The target is precorrin-2 C(20)-methyltransferase from Clostridia.

Target sequence: MRKGKLYGVGVGPGDKELLTLKALRVLKEADIIASPVTKGGGKAAYDIVSEYIKDKKVIEFVMPMSKDHSELRKNYEETANMIAGYLDKGADIAFITLGDVTVYSTYMKVNEIVKDMGFETELIPGITSFCAAAARLNTALCERNEPLVIMPASYELSADLMLLPGTKVFMKAGREADRLCDILRDCGCDAKVYMAERCGMEGERFAYNLEEINMPVGYFTLFIVKQHMAEE

Starting nanobody, numbered sequentially along its chain: EVQLVESGGGLVQPGGSLRLSCTTSTSVLNFDVMGWYRQAPGKQRELVASIFSTGKTNYADSMKGRFTISRDNARNTVFLEMNNLTTEDTAVYYCNAFNTPPGGGSQDYWGQGTQVTVSS

Here is the predicted structure of the unmutated complex.
């Protein structure tokens, strides 16, 4: 008996033209689409692909915004069990994820549980938010041999972190944006600061320096901070 | 309450054919997956064939080419057409329906089963 296969599908960060051909093929071939929904009803990933999956059964999974690890674990296990029910019956499932499926995606927790149950899984990459943002800002994301560090803005921020050479990307800045801006102002560093809010989505905003940043900013906000090594 | 009623089982000779029916108390389109399982004496229940809400079908390898699952939406009925039967197909055949309604939790409905006996 052939059991179904679970696909984790990155659908890109907002711009529908950044959906990959492979993601589109997998979406069209899947029997079931699994779509994350936030408690507030947000459906960003679904909105990117909705016109291509009109004829598909969509099952919705509420992804909690809790920091309670036991509540999160229970949610991931319940989600995996429901997915396994379909896979056991030979249905292929495409679970859609905003941006790229491997970058800070809670889907990966579900993926590991389903894989541990013995089902076949496959990950389909998508365009990351920080790559899309760098392109829209028309700037190189990282250059030469300088490192690229990607972190959530909630990661322990320090002035020493801001002085590291290369590019720092701070994702999901939202509440942390005021603090991040204060650190950047106080660090005395010669850094180029960019901000992108809701890149590729309705209401997108960009800033090319600290002075252009108008608070407040939303959850879908990232910062690109470029600190070059000494001249040449 | 959701009820599944199987019919069409019976005694048939090797090489013969049977058509099983499963009638549901609600629309067959309310389920994400419907299917047929079987359980031979002393063996575990195994999936025979599935039909998805989209109409796509899936078969166990040993049944491929001999069994056909189909659906009549107007009659709220799922069929299993079994051809070229052998004594190894002797089992109780169960209808199954599966979905995950909003609010979580899976719902897995089973019929009472219908006996198929392949014997000379």
């Amino acid at each position: 008996m052939r059991k179904g296969k679970l696909y984790g599908v990155g659908v890109g960060p907002g711009d529908k033209e950044l959906l990959t051909l492979k993601a589109l093929r997998v979406l069209k071939e899947a029997d079931i689409i699994a779509s994350p929904v936030t408690k507030g009803g947000g459906k960003a990933a679904y909105d990117i692909v909705s016109e291509y999956i009109k004829d598909k059964k969509v099952i919705e999974f509420v992804m909690p915004m809790s920091k309670d690890h036991s509540e999160l674990r229970k949610n991931y296990e319940e989600t995996a069990n429901m997915i396994a029910g379909y896979l056991d019956k030979g249905a292929d499932i495409a679970f859609i994820t905003l941006g790229d499926v491997t970058v800070y995606s809670t889907y990966m927790k579900v993926n590991e549980i389903v894989k541990d149950m013995g089902f076949e899984t496959e990950l389909i990459p998508g365009i990351t938010s920080f790559c899309a943002a760098a392109a829209r800002l028309n700037t190189a994301l990282c250059e030469r041999n300088e490192p690229l560090v990607i972190m959530p803005a909630s990661y322990e921020l320090s002035a020493d972190l801001m002085l590291l050479p290369g590019t720092k990307v701070f994702m999901k800045a939202g509440r942390e944006a005021d603090r991040l801006c204060d650190i950047l102002r106080d660090c005395g560093c010669d850094a180029k600061v960019y901000m992108a809010e809701r890149c590729g989505m309705e209401g997108e905003r960009f800033a090319y320096n600290l002075e252009e940043i108008n608070m407040p900013v939303g959850y879908f906000t990232l910062f690109i901070v470029k600190q070059h090594m000494a001249e040449e | 309450e959701v009820q599944l009623v199987e019919s069409g089982g019976g005694l048939v000779q090797p090489g013969g054919s049977l058509r099983l029916s499963c009638t549901t108390s609600t629309s067959v389109l309310n389920f994400d997956v419907m299917g047929w399982y079987r359980q031979a004496p002393g063996k575990q229940r195994e999936l025979v064939a599935s039909i998805f809400s989209t109409g796509k079908t899936n078969y166990a390898d040993s049944m491929k080419g001999r069994f056909t699952i189909s659906r009549d939406n107007a009659r709220n009925t799922v069929f299993l057409e079994m051809n070229n039967l052998t004594t190894e197909d002797t089992a109780v055949y169960y209808c199954n329906a599966f979905n995950t309604p909003p609010g979580g939790g899976s719902q897995d409905y089973w019929g009472q089963g219908t006996q198929v006996t392949v014997s000379s």

Every structure, and every gain, loss or tie described here, is computed rather than measured.

The first design makes two swaps in the binder's CDR3, F to I at position 98 and S to A at position 106, and is a better predicted binder. I98 lies against target G85, Y86 and K89, as the phenylalanine did, while A106 rests on target M82, which the serine only grazed. A methyl group plausibly suits methionine better than a hydroxyl does, but this comparison cannot divide the credit. The design becomes the reference, the best so far and the base for further swaps.

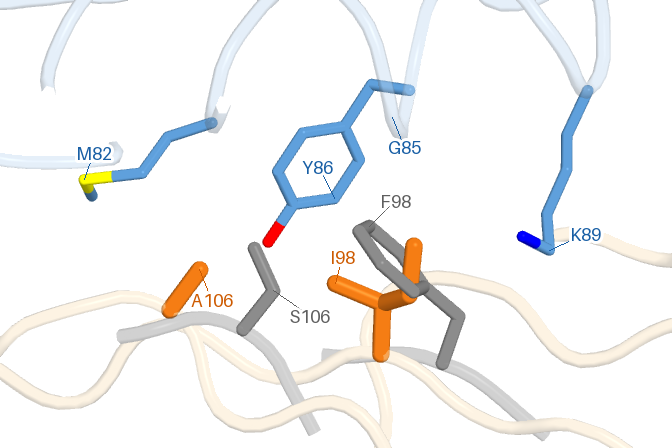
F to I at position 98 and S to A at position 106, with old side chains gray, new ones orange, and target M82, G85, Y86 and K89 blue. Here and below, any dashes link polar atoms that lie close in one sampled model; the description keeps to bonds found in a majority of the models.

Swapping F to I at position 52, in CDR2, gives a comparable predicted binder. The ring lay on target G90 and A91, and the isoleucine lies on D31 and A91. Elsewhere, binder K56 gains a salt bridge to target D92, while binder Y37 and N58 lose hydrogen bonds. The changes may roughly cancel, and the reference keeps F52.

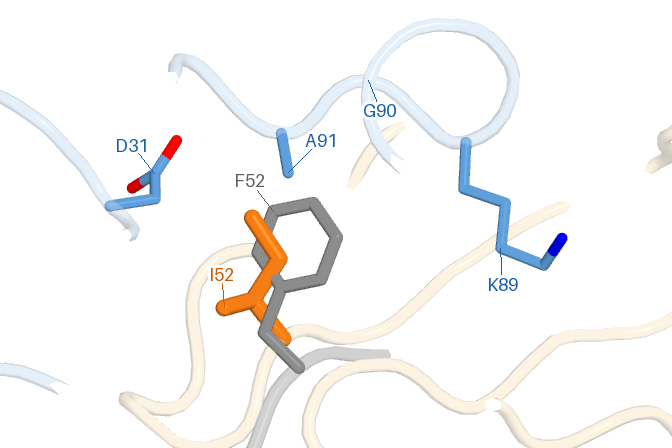
F to I at position 52, beside target D31, K89, G90 and A91.

With A to M at position 106, the design is a better predicted binder. Alanine reached only target M82, whereas the longer, flexible methionine reaches Y86 as well. These residues sit one turn apart on a helix, and covering both probably buries more nonpolar surface. M106 joins I98 in the reference.

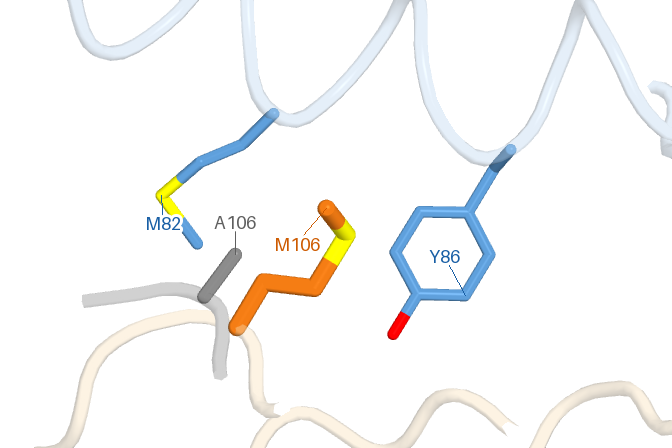
A to M at position 106, beside target M82 and Y86.

Pairing F to Y at position 52 with N to S at position 58 yields a far poorer predicted binder. In the reference's CDR2, F52 nestles among target D31, K89, G90 and A91, and N58 hydrogen-bonds to the backbone of target R2 and K89. The variant cannot be placed reliably on the target. The added hydroxyl at 52 might crowd the loop, or serine might be too short, but neither swap can be singled out. Both are dropped.

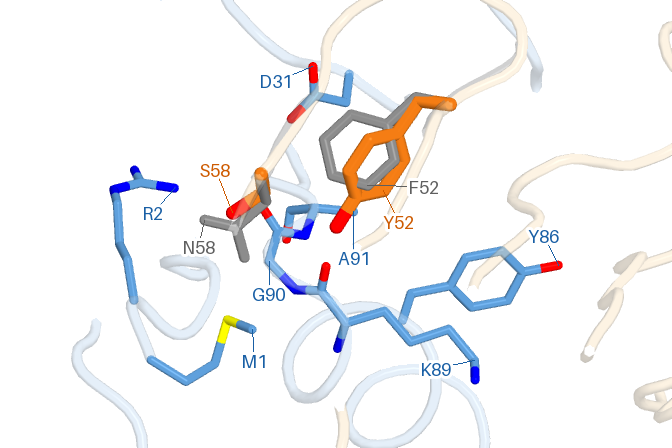
F to Y at position 52 and N to S at position 58, laid onto the reference pose near target R2, D31, K89, G90 and A91.

The next design swaps I to F at position 98 and is a poorer predicted binder. The restored ring touches target G85 in addition to Y86 and K89, and binder D108 gains a salt bridge to K89. However, binder N58 and N99 lose hydrogen bonds to target K89 and K57, respectively. The bulkier residue may shift its neighbours unfavourably, and I98 stays.

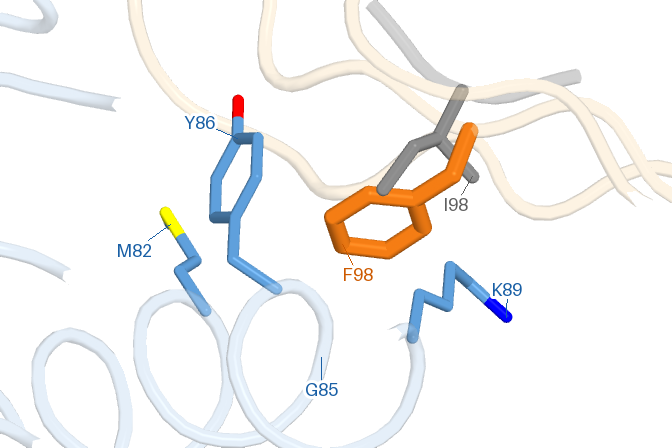
I to F at position 98, beside target M82, G85, Y86 and K89.

After a swap of G to Q at position 105, the design is neither a better nor a poorer predicted binder. Both residues merely brush target M82, so the added side chain seems to find little to do at this CDR3 position. The reference is unchanged.

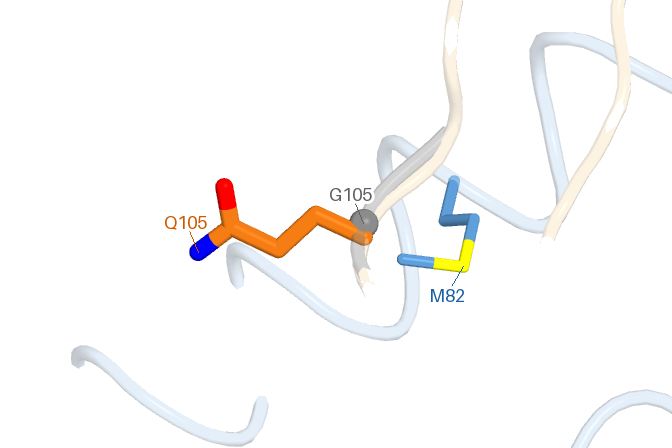
G to Q at position 105, near target M82.

Changing N to H at position 58 produces about as good a predicted binder as the reference. Histidine keeps the hydrogen bond to the backbone of target R2, gives up the one to K89, and leans against R2 and G90. The new packing may offset the lost bond. N58 is retained.

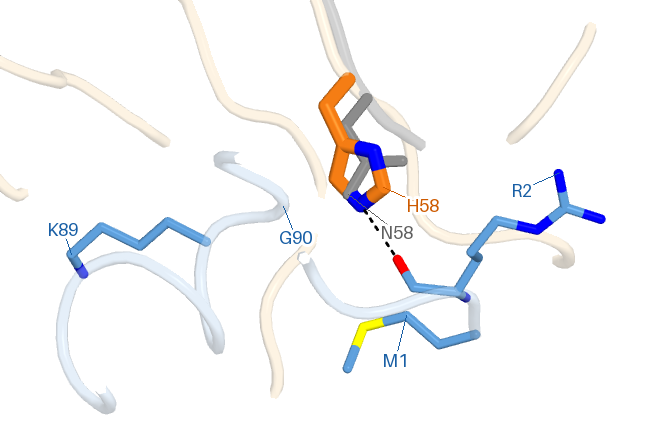
N to H at position 58, beside target M1, R2, K89 and G90.

The swap of F to I at position 52 returns, now alongside M106, and the design is a better predicted binder. Isoleucine keeps the ring's contacts with target D31 and A91 but leaves K89 and G90, and binder N58 settles against G90. The smaller side chain may let CDR2 fit the target loop more comfortably. Because the same swap made little difference earlier, its value appears to depend on the rest of the binder. I52 enters the reference.

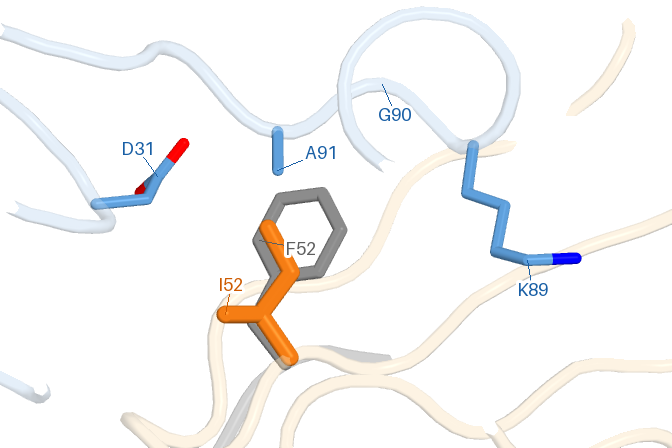
F to I at position 52, with target D31, K89, G90 and A91.

A design combining G to P at position 105 and M to A at position 106 is a far poorer predicted binder. Proline, like glycine, hardly meets target M82, and alanine loses the methionine's reach to target Y86. Alanine has already ranked below methionine here, and proline may also restrict the shape of CDR3, though their shares of the loss are unknown. Neither is kept.

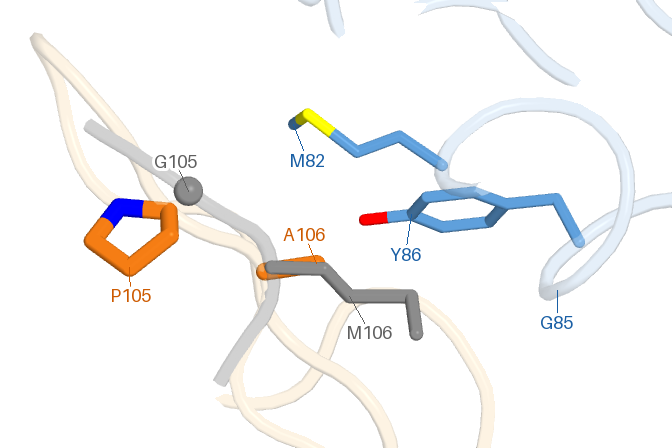
G to P at position 105 and M to A at position 106, near target M82, G85 and Y86.

Swapping T to W at position 100, in CDR3, makes a poorer predicted binder. Threonine sits against target I59 and M82 and hydrogen-bonds to Y86 through both backbone and side chain. Tryptophan spreads further, onto target F61 and Y86, and bonds to K57 and the backbone of E60, but the hydrogen bonds to Y86 disappear. A close polar fit seems to matter more here than added surface, and T100 remains.

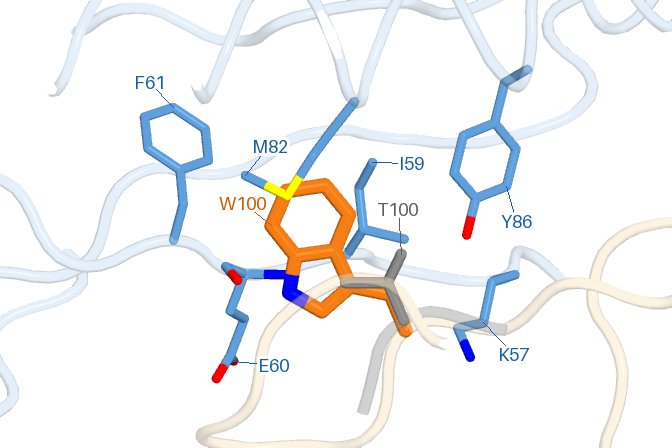
T to W at position 100, among target K57, I59, E60, F61, M82 and Y86.

With D to Y at position 32 and I to K at position 98, the design is a far poorer predicted binder. In the reference, D32 of CDR1 forms a salt bridge with target K57 and a hydrogen bond with Y86, while I98 touches Y86 and K89. No dependable model of the new complex emerges. Removing an acid near one target lysine and adding a positive charge near another could each be costly. Both swaps are discarded.

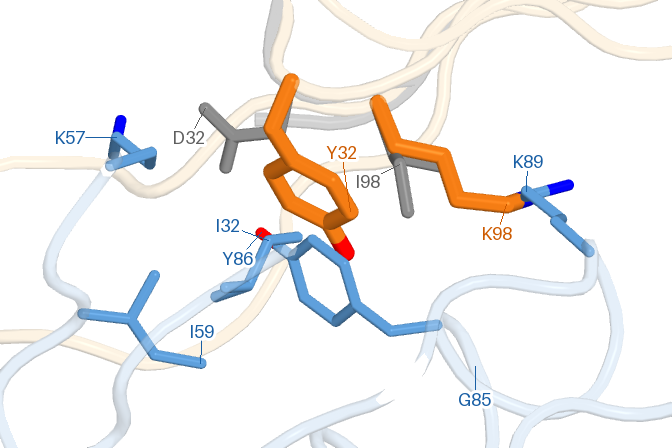
D to Y at position 32 and I to K at position 98, laid onto the reference pose near target K57, Y86 and K89.

A swap of S to R at position 50, in CDR2, gives a far poorer predicted binder. The small serine tucks against target K89 and hydrogen-bonds to its backbone. The arginine variant has no trustworthy pose to inspect, but a long, positive side chain is probably both crowded and repelled there. The reference keeps S50.

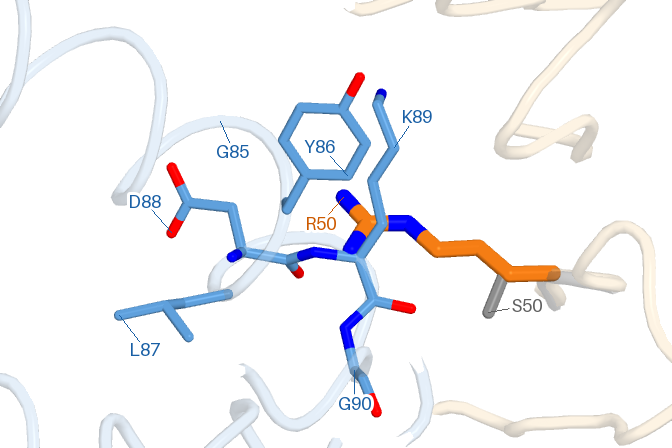
S to R at position 50, laid onto the reference pose near target residues G85 to G90.

Changing S to I at position 53 results in a better predicted binder. Either residue only skims target K57, so direct contact does not explain the gain. New hydrogen bonds appear elsewhere, from binder T54 to target D31, binder K56 to the backbone of target G90, and the backbone of binder T100 to target K57. The swap may act by adjusting how CDR2 sits. I53 is carried forward.

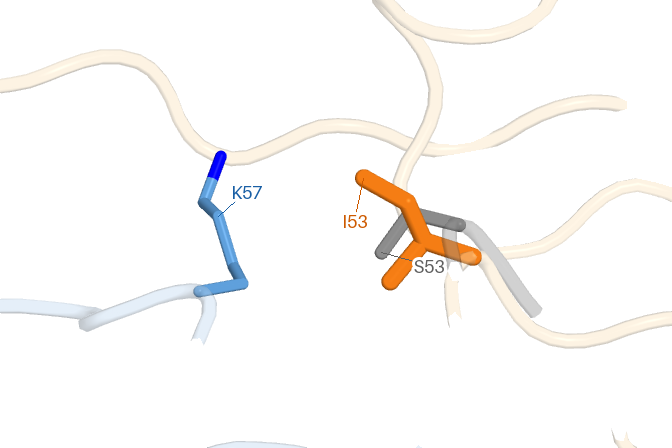
S to I at position 53, near target K57.

The design with I to Y at position 98 is a poorer predicted binder. Tyrosine keeps the contacts with target Y86 and K89, adds G85, and hydrogen-bonds to the backbone of M82. Meanwhile, binder T54 loses its hold on target D31, and binder S50 loses its packing against K89. As with phenylalanine, a ring seems to gain locally at the expense of other contacts. I98 stays in the reference.

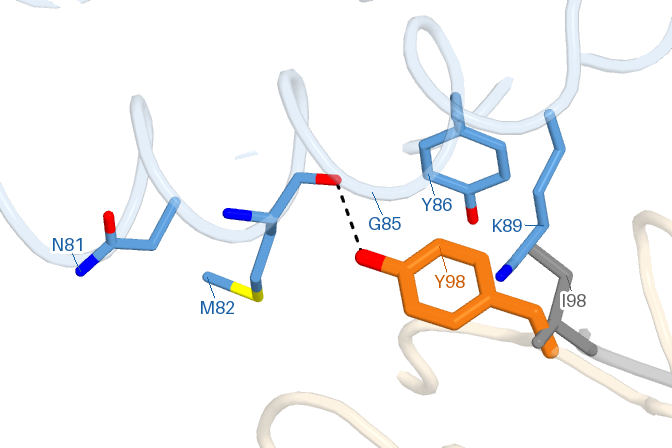
I to Y at position 98, beside target M82, G85, Y86 and K89.

Combining S to R at position 50 with I to P at position 53 makes a far poorer predicted binder. The reference's S50 bonds to the backbone of target K89 and its I53 scarcely reaches K57, but the variant's placement is too uncertain to compare. Arginine alone already caused a large loss and could account for this one, leaving the effect of proline unknown. Neither swap is adopted.

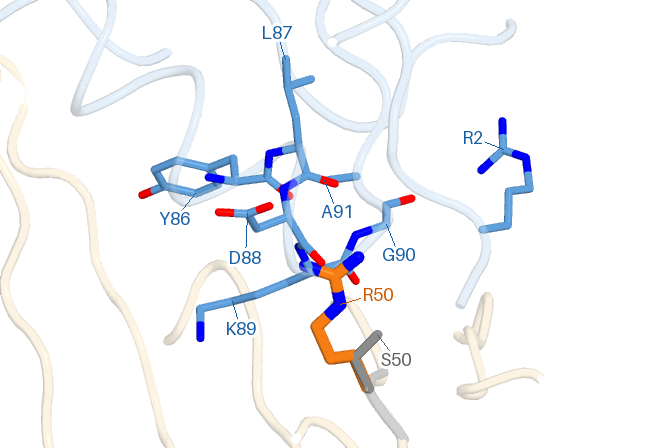
S to R at position 50, laid onto the reference pose near target R2, D88, K89 and G90.

The best design overall carries I52, I53, I98 and M106. It is a far better predicted binder than the start, and its interface is modelled with confidence.

Final sequence: EVQLVESGGGLVQPGGSLRLSCTTSTSVLNFDVMGWYRQAPGKQRELVASIIITGKTNYADSMKGRFTISRDNARNTVFLEMNNLTTEDTAVYYCNAINTPPGGGMQDYWGQGTQVTVSS

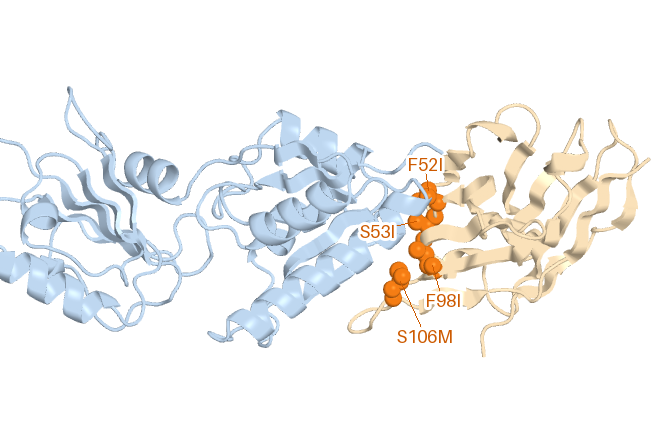
The whole final complex, with the target pale blue, the binder pale orange, and side chains that differ from the start as orange spheres.

Against this target, the predictions favor a binder that covers the helix bearing M82, Y86 and K89 with nonpolar side chains of suitable size. On the binder, that means isoleucine rather than an aromatic ring at 98, and a methionine at 106 that is long enough to reach target Y86. Polar contacts surround this patch: binder D32 pairs with target K57, binder T100 hydrogen-bonds to target Y86, and binder Y37, S50 and N96 hydrogen-bond to target K89.

In CDR2, the predictions favor isoleucine at 52, against target D31 and A91, at least once M106 is present. They also favor isoleucine at 53, apparently for indirect reasons, with binder T54 and K56 engaging target D31 nearby. Histidine at 58 and glutamine at 105 are tolerated without benefit.

The models argue against arginine at 50 and tryptophan at 100. They also disfavor the pairs Y52 with S58, Y32 with K98, and P105 with A106, although the blame within each pair is unresolved. At 98 and 100, a larger side chain touches more of the target yet gives a poorer predicted binder, so each added contact has to be weighed against those it displaces.